# Editing a minibinder against bacterial dephospho-CoA kinase

Target, bacterial dephospho-CoA kinase: MAQQRILLTGMSGTGKSSVIDALRQRGVAAVDMDEPGWSTCNELGHQLWHEERLQRWLDAHAGQALVVSGCAENQRQFYAQFDHIVLLSAPAAVIRRRLAERSNNPYGKRPDELAEVMANRKEIEPLLRRRATHEIVTTKPLADVVAEVLALLVGDSTGGE

Starting binder: MSEKKQYKKLIKMVKKALGKEELKEFEDEFKEIDEKYKNIEDLKELIKLVVKIQKKYPNKKLKRLLRLIMTIAALQGIGFIKFDEL

The predicted pose of the binder on its target:
Amino acid sequence: MAQQRILLTGMSGTGKSSVIDALRQRGVAAVDMDEPGWSTCNELGHQLWHEERLQRWLDAHAGQALVVSGCAENQRQFYAQFDHIVLLSAPAAVIRRRLAERSNNPYGKRPDELAEVMANRKEIEPLLRRRATHEIVTTKPLADVVAEVLALLVGDSTGGE
Amino acid sequence: MSEKKQYKKLIKMVKKALGKEELKEFEDEFKEIDEKYKNIEDLKELIKLVVKIQKKYPNKKLKRLLRLIMTIAALQGIGFIKFDEL
């Protein structure tokens, strides 16, 4: 039985990196497209996935359950290669709190930056939701979010083997 | 459907990033884009106008909006548009 492929997407502050880290710790083939060498920025500051590197990785893991996480302009090109498109989301207040408290990325802490992040979320997240096959609200414990992703990787949360 | 509403909203955001003189200069172009709306593919026309304005009157807020609009267009499947192609 073929293993499932998941694209895990969502706006900044929704918990994508935490989920990917937890999946890797469980031995799941997983890549975070935000990590060095997987994405570049163009001259306008647009994030673009390294398409050839991602394609080689997907090919090398053929027949395996895998998760790719990220949010970038060119991600739509890969949607047909995934069995599930999972949107991570969180309420606006939670996003604001997470951005204010994170220590590894200062973007979004100044009022004008925060306003831009929230405006981008408002305009982009509905588009992500339209194409998503599943949505997980990340206000629940990380372990519960990871369990939902793991259930999708085996292709049926209610069925046998 | 929210596509027309998003389009109109993006136009409003672009106008808000401009000063009165820039708005007056491009008044006819904004009117044309708004009146000729058919579907979300018309984001290409908004992008072309924003690039034209940004080349003539560069500003940081308009550059951020251009980035947002181009991201929306890409996610809608309209096509990847490079800044230097406009």

All structures and changes in binding here come from computation, not measurement.

## 1. What do p.Gln6Arg in binder helix 1 and p.Phe83Tyr in a loop do together?

Prediction: The pair is computed to be favorable, so this mutant replaces the starting binder as the template, the best design so far.

Gln6 hydrogen-bonds to the target's Glu123, whereas the longer arginine reaches Leu127. Tyr83 keeps phenylalanine's contact with target Leu44, and binder Arg67 gains hydrogen bonds to target Leu44 and His46. Neither edit can be credited alone.

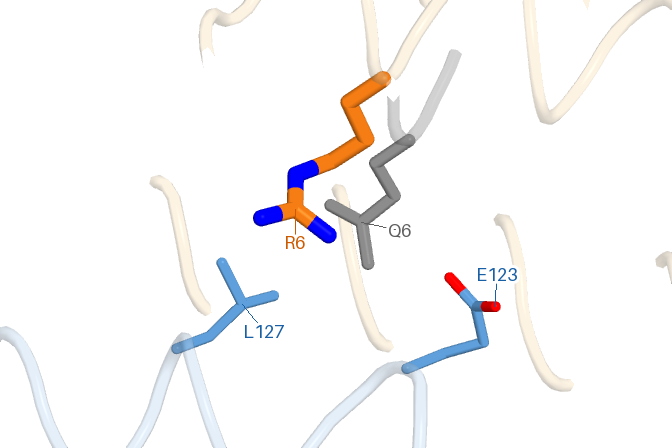
p.Gln6Arg near Glu123 and Leu127, with the old side chain gray, the new one orange and target residues blue. Dashes in these pictures mark polar contacts in a single prediction; the text goes by what most predictions agree on, which may be fewer bonds.

## 2. Does p.Asp84Gln, near the binder's C-terminus, change anything?

Prediction: The edit is computed to be neutral, and the template stays.

Asp84 only grazes the target's Glu43, while uncharged glutamine settles against it. Binder Leu75 loses contact with target Gln75, however, which may offset any gain.

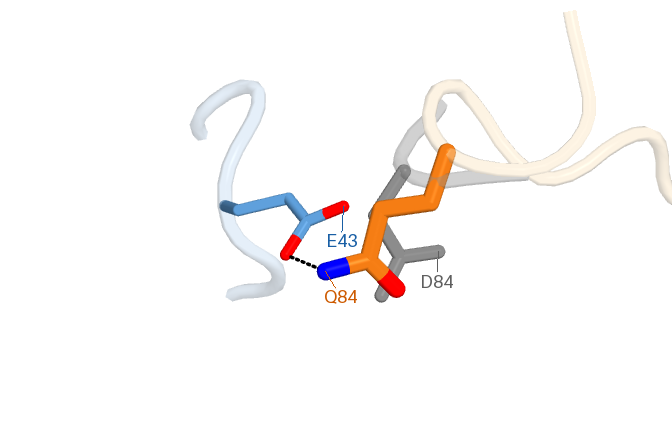
p.Asp84Gln beside target Glu43.

## 3. What happens with p.Lys63Val in binder helix 4?

Prediction: Affinity is expected to stay about level, and the edit is dropped.

Lysine's long chain rests on the target's Leu44, which the shorter valine hardly reaches. Binder Arg67 also loses its hydrogen bond to target His46. Both contacts seem dispensable here.

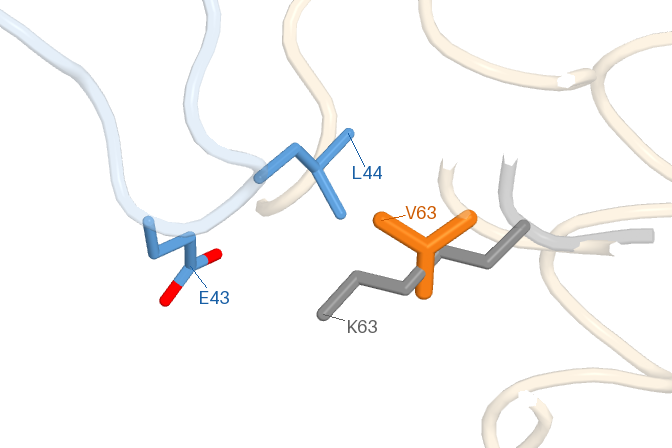
p.Lys63Val with target Glu43 and Leu44.

## 4. How does p.Phe80Arg in the binder's C-terminal loop fare?

Prediction: It is expected to enhance affinity and joins the template.

Phe80 lies against the target's Leu48 and Glu73. Arginine only brushes those residues, along with Glu51 and Asn74. A positive charge plausibly suits the two glutamates better than an aromatic ring does, and later models show Arg80 forming a salt bridge with one or the other.

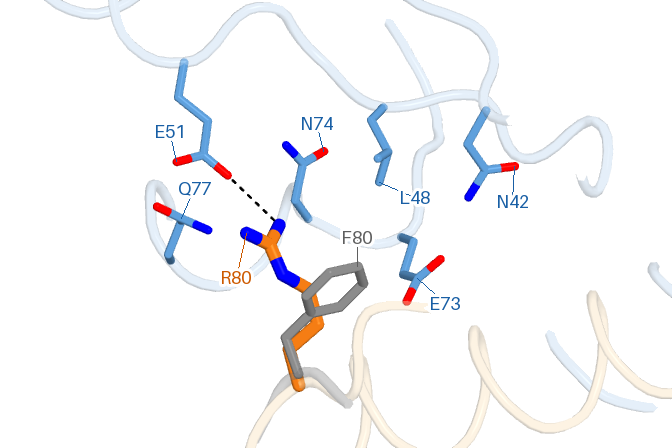
p.Phe80Arg among target residues including Leu48, Glu51, Glu73 and Asn74.

## 5. What about p.Arg6Asn in helix 1 with p.Leu75Phe in helix 4?

Prediction: This mutant is less likely to bind, by the model, and both edits are discarded.

Arg6, which by now forms a salt bridge with the target's Glu123, gives way to an asparagine with no lasting partner. Phe75 keeps leucine's contacts with target Gln75 and Leu128 and adds Ala72, Ile124 and Leu127. The lost charge pair or a crowded ring could be responsible, but the two are not tested separately.

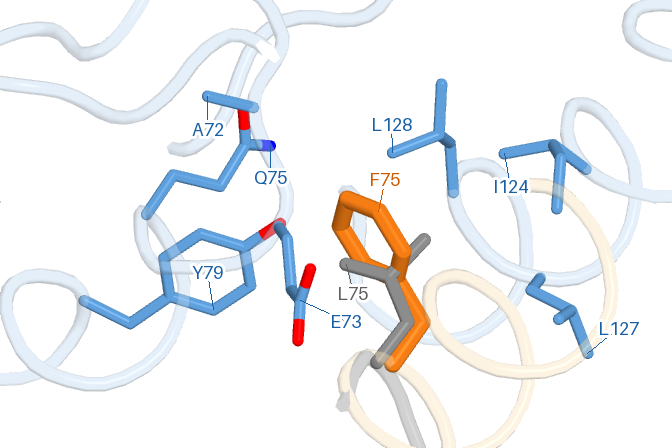
p.Leu75Phe among target residues including Ala72, Gln75, Ile124, Leu127 and Leu128.

## 6. What does p.Ala74Gly do in helix 4?

Prediction: The edit is expected to help, and it is carried forward.

Alanine's methyl group presses on the target's Glu73, while glycine makes only glancing contact with Glu73 and Arg76. Glycine usually destabilizes a helix, but here the extra room may let the binder sit more comfortably.

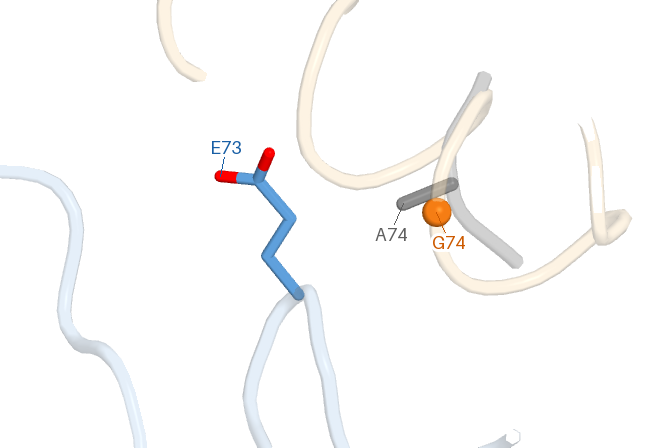
p.Ala74Gly next to target Glu73.

## 7. And p.Gly74Ser at the same position?

Prediction: Serine is computed to be unfavorable, so the template keeps Gly74.

Contact with the target's Glu73 returns, and a new salt bridge from binder Glu3 to target Arg130 does not compensate. With both alanine and serine trailing glycine, this spot appears to have little room for a side chain.

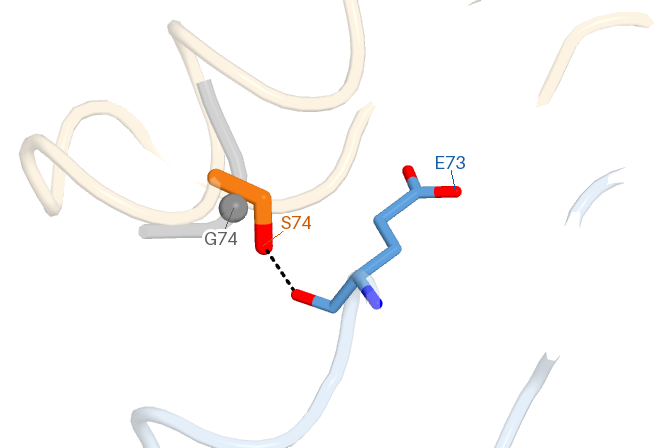
p.Gly74Ser next to target Glu73.

## 8. Does p.Ile72Leu in helix 4 make a difference?

Prediction: The mutant is about as likely to bind as the template, by the model, and is set aside.

Ile72 touches the target's Leu127, and leucine extends that contact to Glu123 and Ile124. Elsewhere, binder Leu66 meets target His46 while binder Lys63 leaves target Leu44. More contact does not automatically mean a better design.

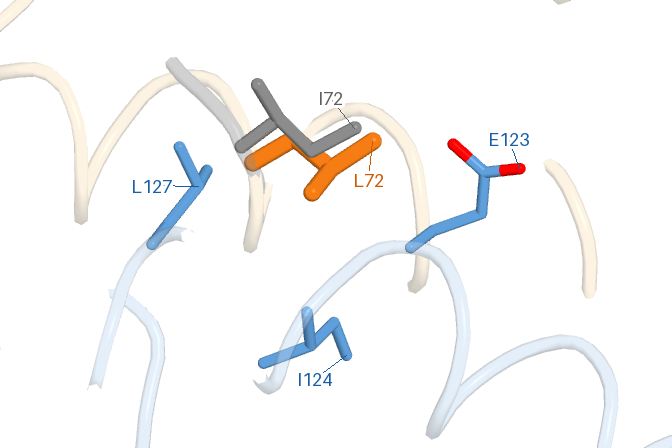
p.Ile72Leu with target Glu123, Ile124 and Leu127.

## 9. What comes of p.Leu86Val, at the binder's last residue?

Prediction: This edit is computed to be favorable and enters the template.

Neither leucine nor valine makes lasting contact with the target. Binder Arg80 gains contact with target Glu73, and binder Met70 loses target His46. These shifts do not clearly explain the result.

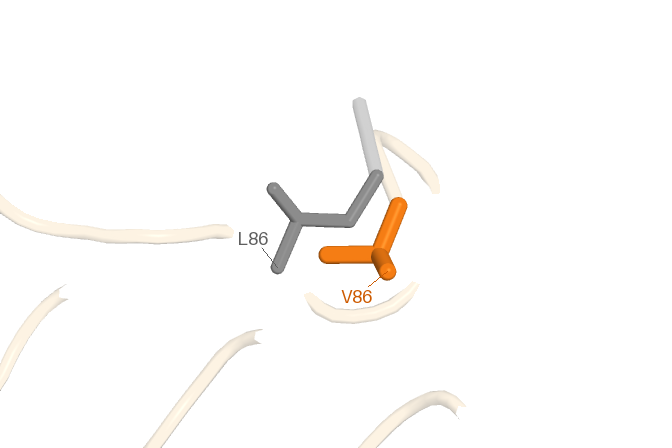
p.Leu86Val, with no target residue close enough to show.

## 10. How do p.Lys16Glu in helix 1 and p.Leu49Ile in helix 3 fare together?

Prediction: The pair is expected to neither help nor hurt, and the template is unchanged.

Neither position engages the target, before or after. Binder Arg80 loses its salt bridge with target Glu51, at no evident cost.

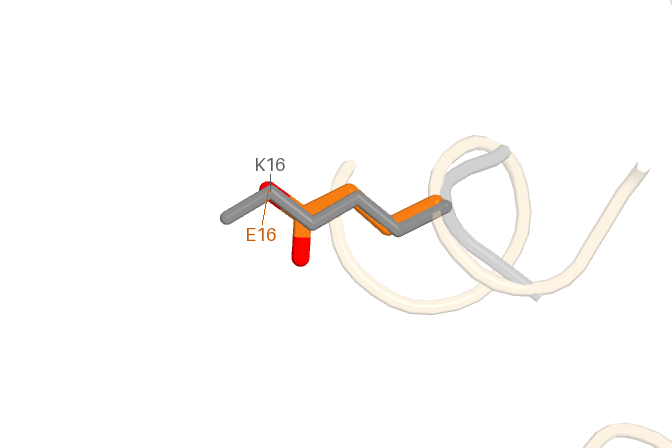
p.Lys16Glu, with no target residue close enough to show.

## 11. What is the effect of p.Leu66Met in helix 4?

Prediction: Methionine is expected to reduce affinity, so Leu66 stays.

Both side chains rest on the target's Leu44, but nearby polar contacts disappear: binder Arg64 with target Asp112, binder Arg67 with the backbone of target Leu44, and binder Thr71 with target His46. The more flexible methionine may seat the helix differently.

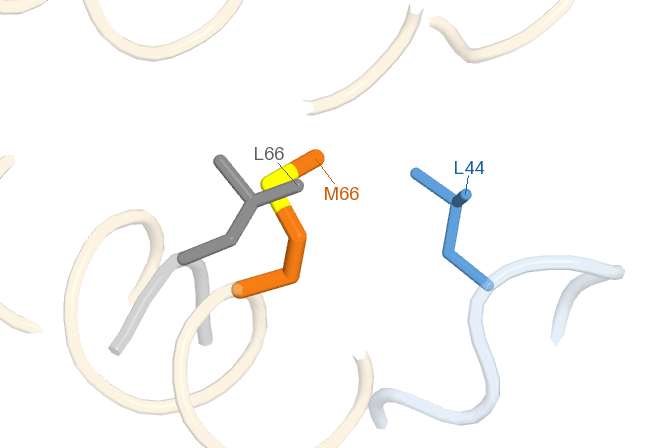
p.Leu66Met against target Leu44.

## 12. What does p.Leu68Ser bring to helix 4?

Prediction: The edit is expected to hurt and is not kept.

Leu68 nestles against the target's Asn120, Glu123 and Ile124, whereas serine offers only a hydrogen bond to Asn120. Binder Arg64 also leaves target Asp112 and Glu116, hydrogen-bonding to Tyr107 instead. A small polar group probably cannot replace leucine's nonpolar bulk.

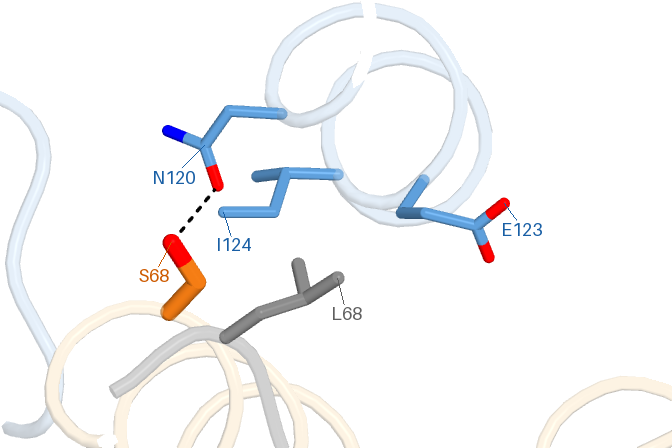
p.Leu68Ser with target Asn120, Glu123 and Ile124.

## 13. Does p.Gln76Leu in helix 4 shift the balance?

Prediction: It is computed to make little difference, and the template keeps Gln76.

Both residues touch the target's Leu127 and make a backbone hydrogen bond with its Arg76, so glutamine's side-chain amide seems unnecessary. Binder Arg64 and Arg67 lose salt bridges without an apparent penalty.

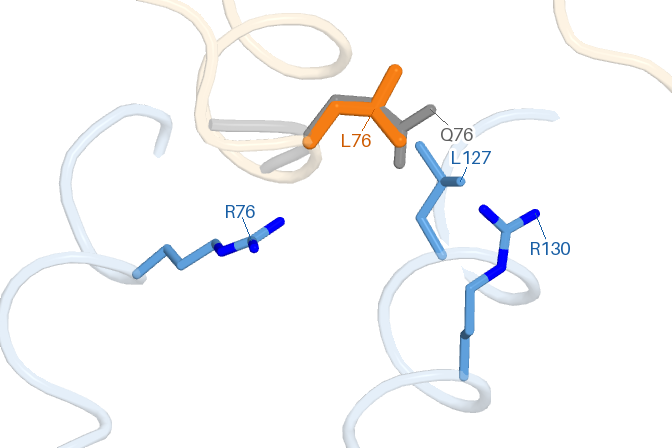
p.Gln76Leu near target Arg76, Leu127 and Arg130.

## 14. What happens with p.Ile72Val in helix 4?

Prediction: Expected affinity is essentially unchanged, and Ile72 remains.

The smaller valine still reaches the target's Leu127, while binder Arg80 moves its salt bridge from target Glu51 to Glu73. All three branched nonpolar residues seem to serve at position 72.

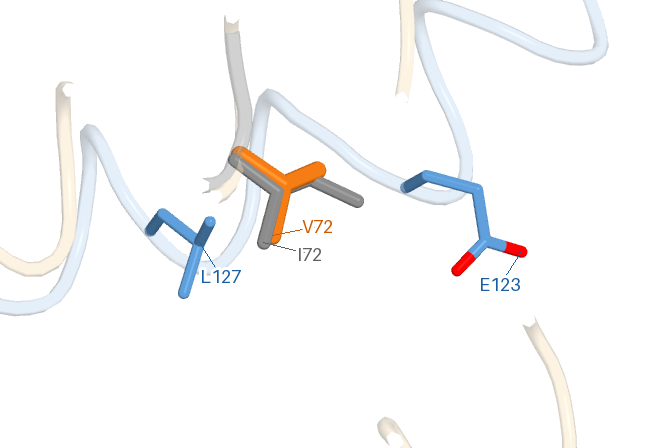
p.Ile72Val with target Glu123 and Leu127.

## 15. How does p.Lys60Thr in helix 4 turn out?

Prediction: The model rates this mutant level with the template, so it is not adopted.

Lys60 forms a salt bridge with the target's Asp112 but also sits near its positively charged Arg110. Threonine engages neither, so the lost attraction and repulsion may cancel.

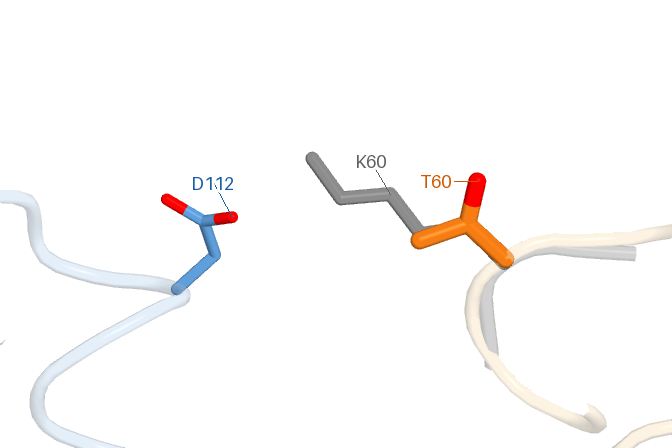
p.Lys60Thr near target Asp112.

## 16. What does p.Asp84His do in the C-terminal loop?

Prediction: Histidine is computed to be neutral, and the template stands.

Asp84 sits close to the like-charged target Glu43, whereas His84 makes a backbone hydrogen bond with it. Binder Arg80 again switches its salt bridge from target Glu51 to Glu73. As with glutamine, removing the negative charge brings no evident benefit.

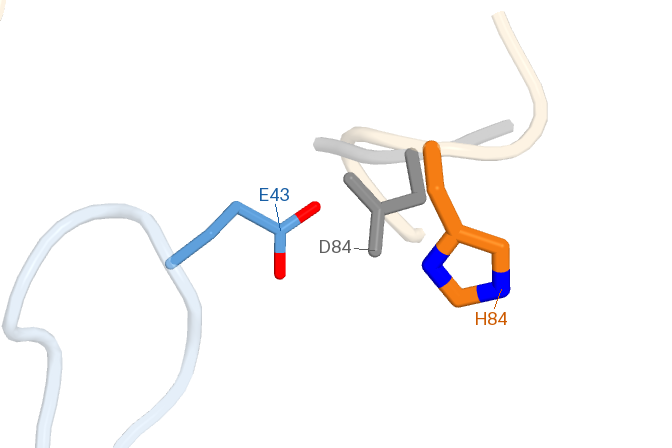
p.Asp84His beside target Glu43.

## What this target wants from a binder

The best design is mutant 9, carrying p.Gln6Arg, p.Ala74Gly, p.Phe80Arg, p.Phe83Tyr and p.Leu86Val. It is computed to be far more favorable than the starting binder, with a confidently modelled interface.

Final binder: MSEKKRYKKLIKMVKKALGKEELKEFEDEFKEIDEKYKNIEDLKELIKLVVKIQKKYPNKKLKRLLRLIMTIAGLQGIGRIKYDEV

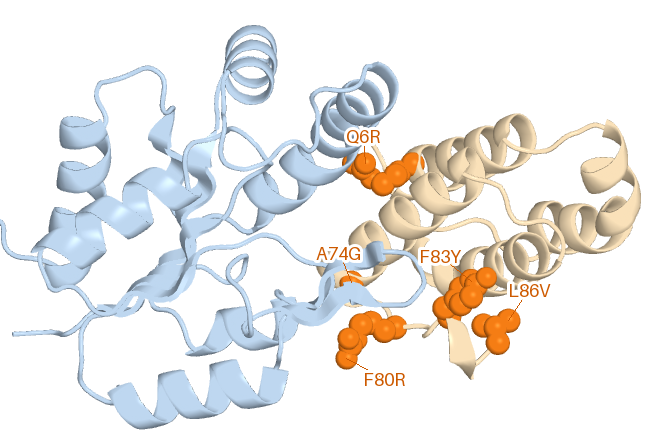
The final complex, with the target pale blue, the binder pale orange and side chains that differ from the start as orange spheres.

Binder helix 4 carries most of the interface. The predictions favor leucine at 68, against target Ile124, and at 66, where it joins Met70 and Tyr83 around target Leu44. Binder Leu75 covers target Leu128, and isoleucine, leucine or valine at 72 can cover target Leu127. Glycine is preferred at 74, facing target Glu73.

Positive side chains appear to suit the target's acidic residues. Binder Arg6 and Lys9 pair with Glu123, Arg64 with Asp112, Arg67 with Glu116, and Arg80 with Glu51 or Glu73. Of these, only Arg80 shows a predicted benefit as a single edit.

Binder positions 60, 63, 76 and 84 tolerate the edits tried. The predictions argue against serine at 68, methionine at 66, alanine or serine at 74, and the combination of Asn6 with Phe75.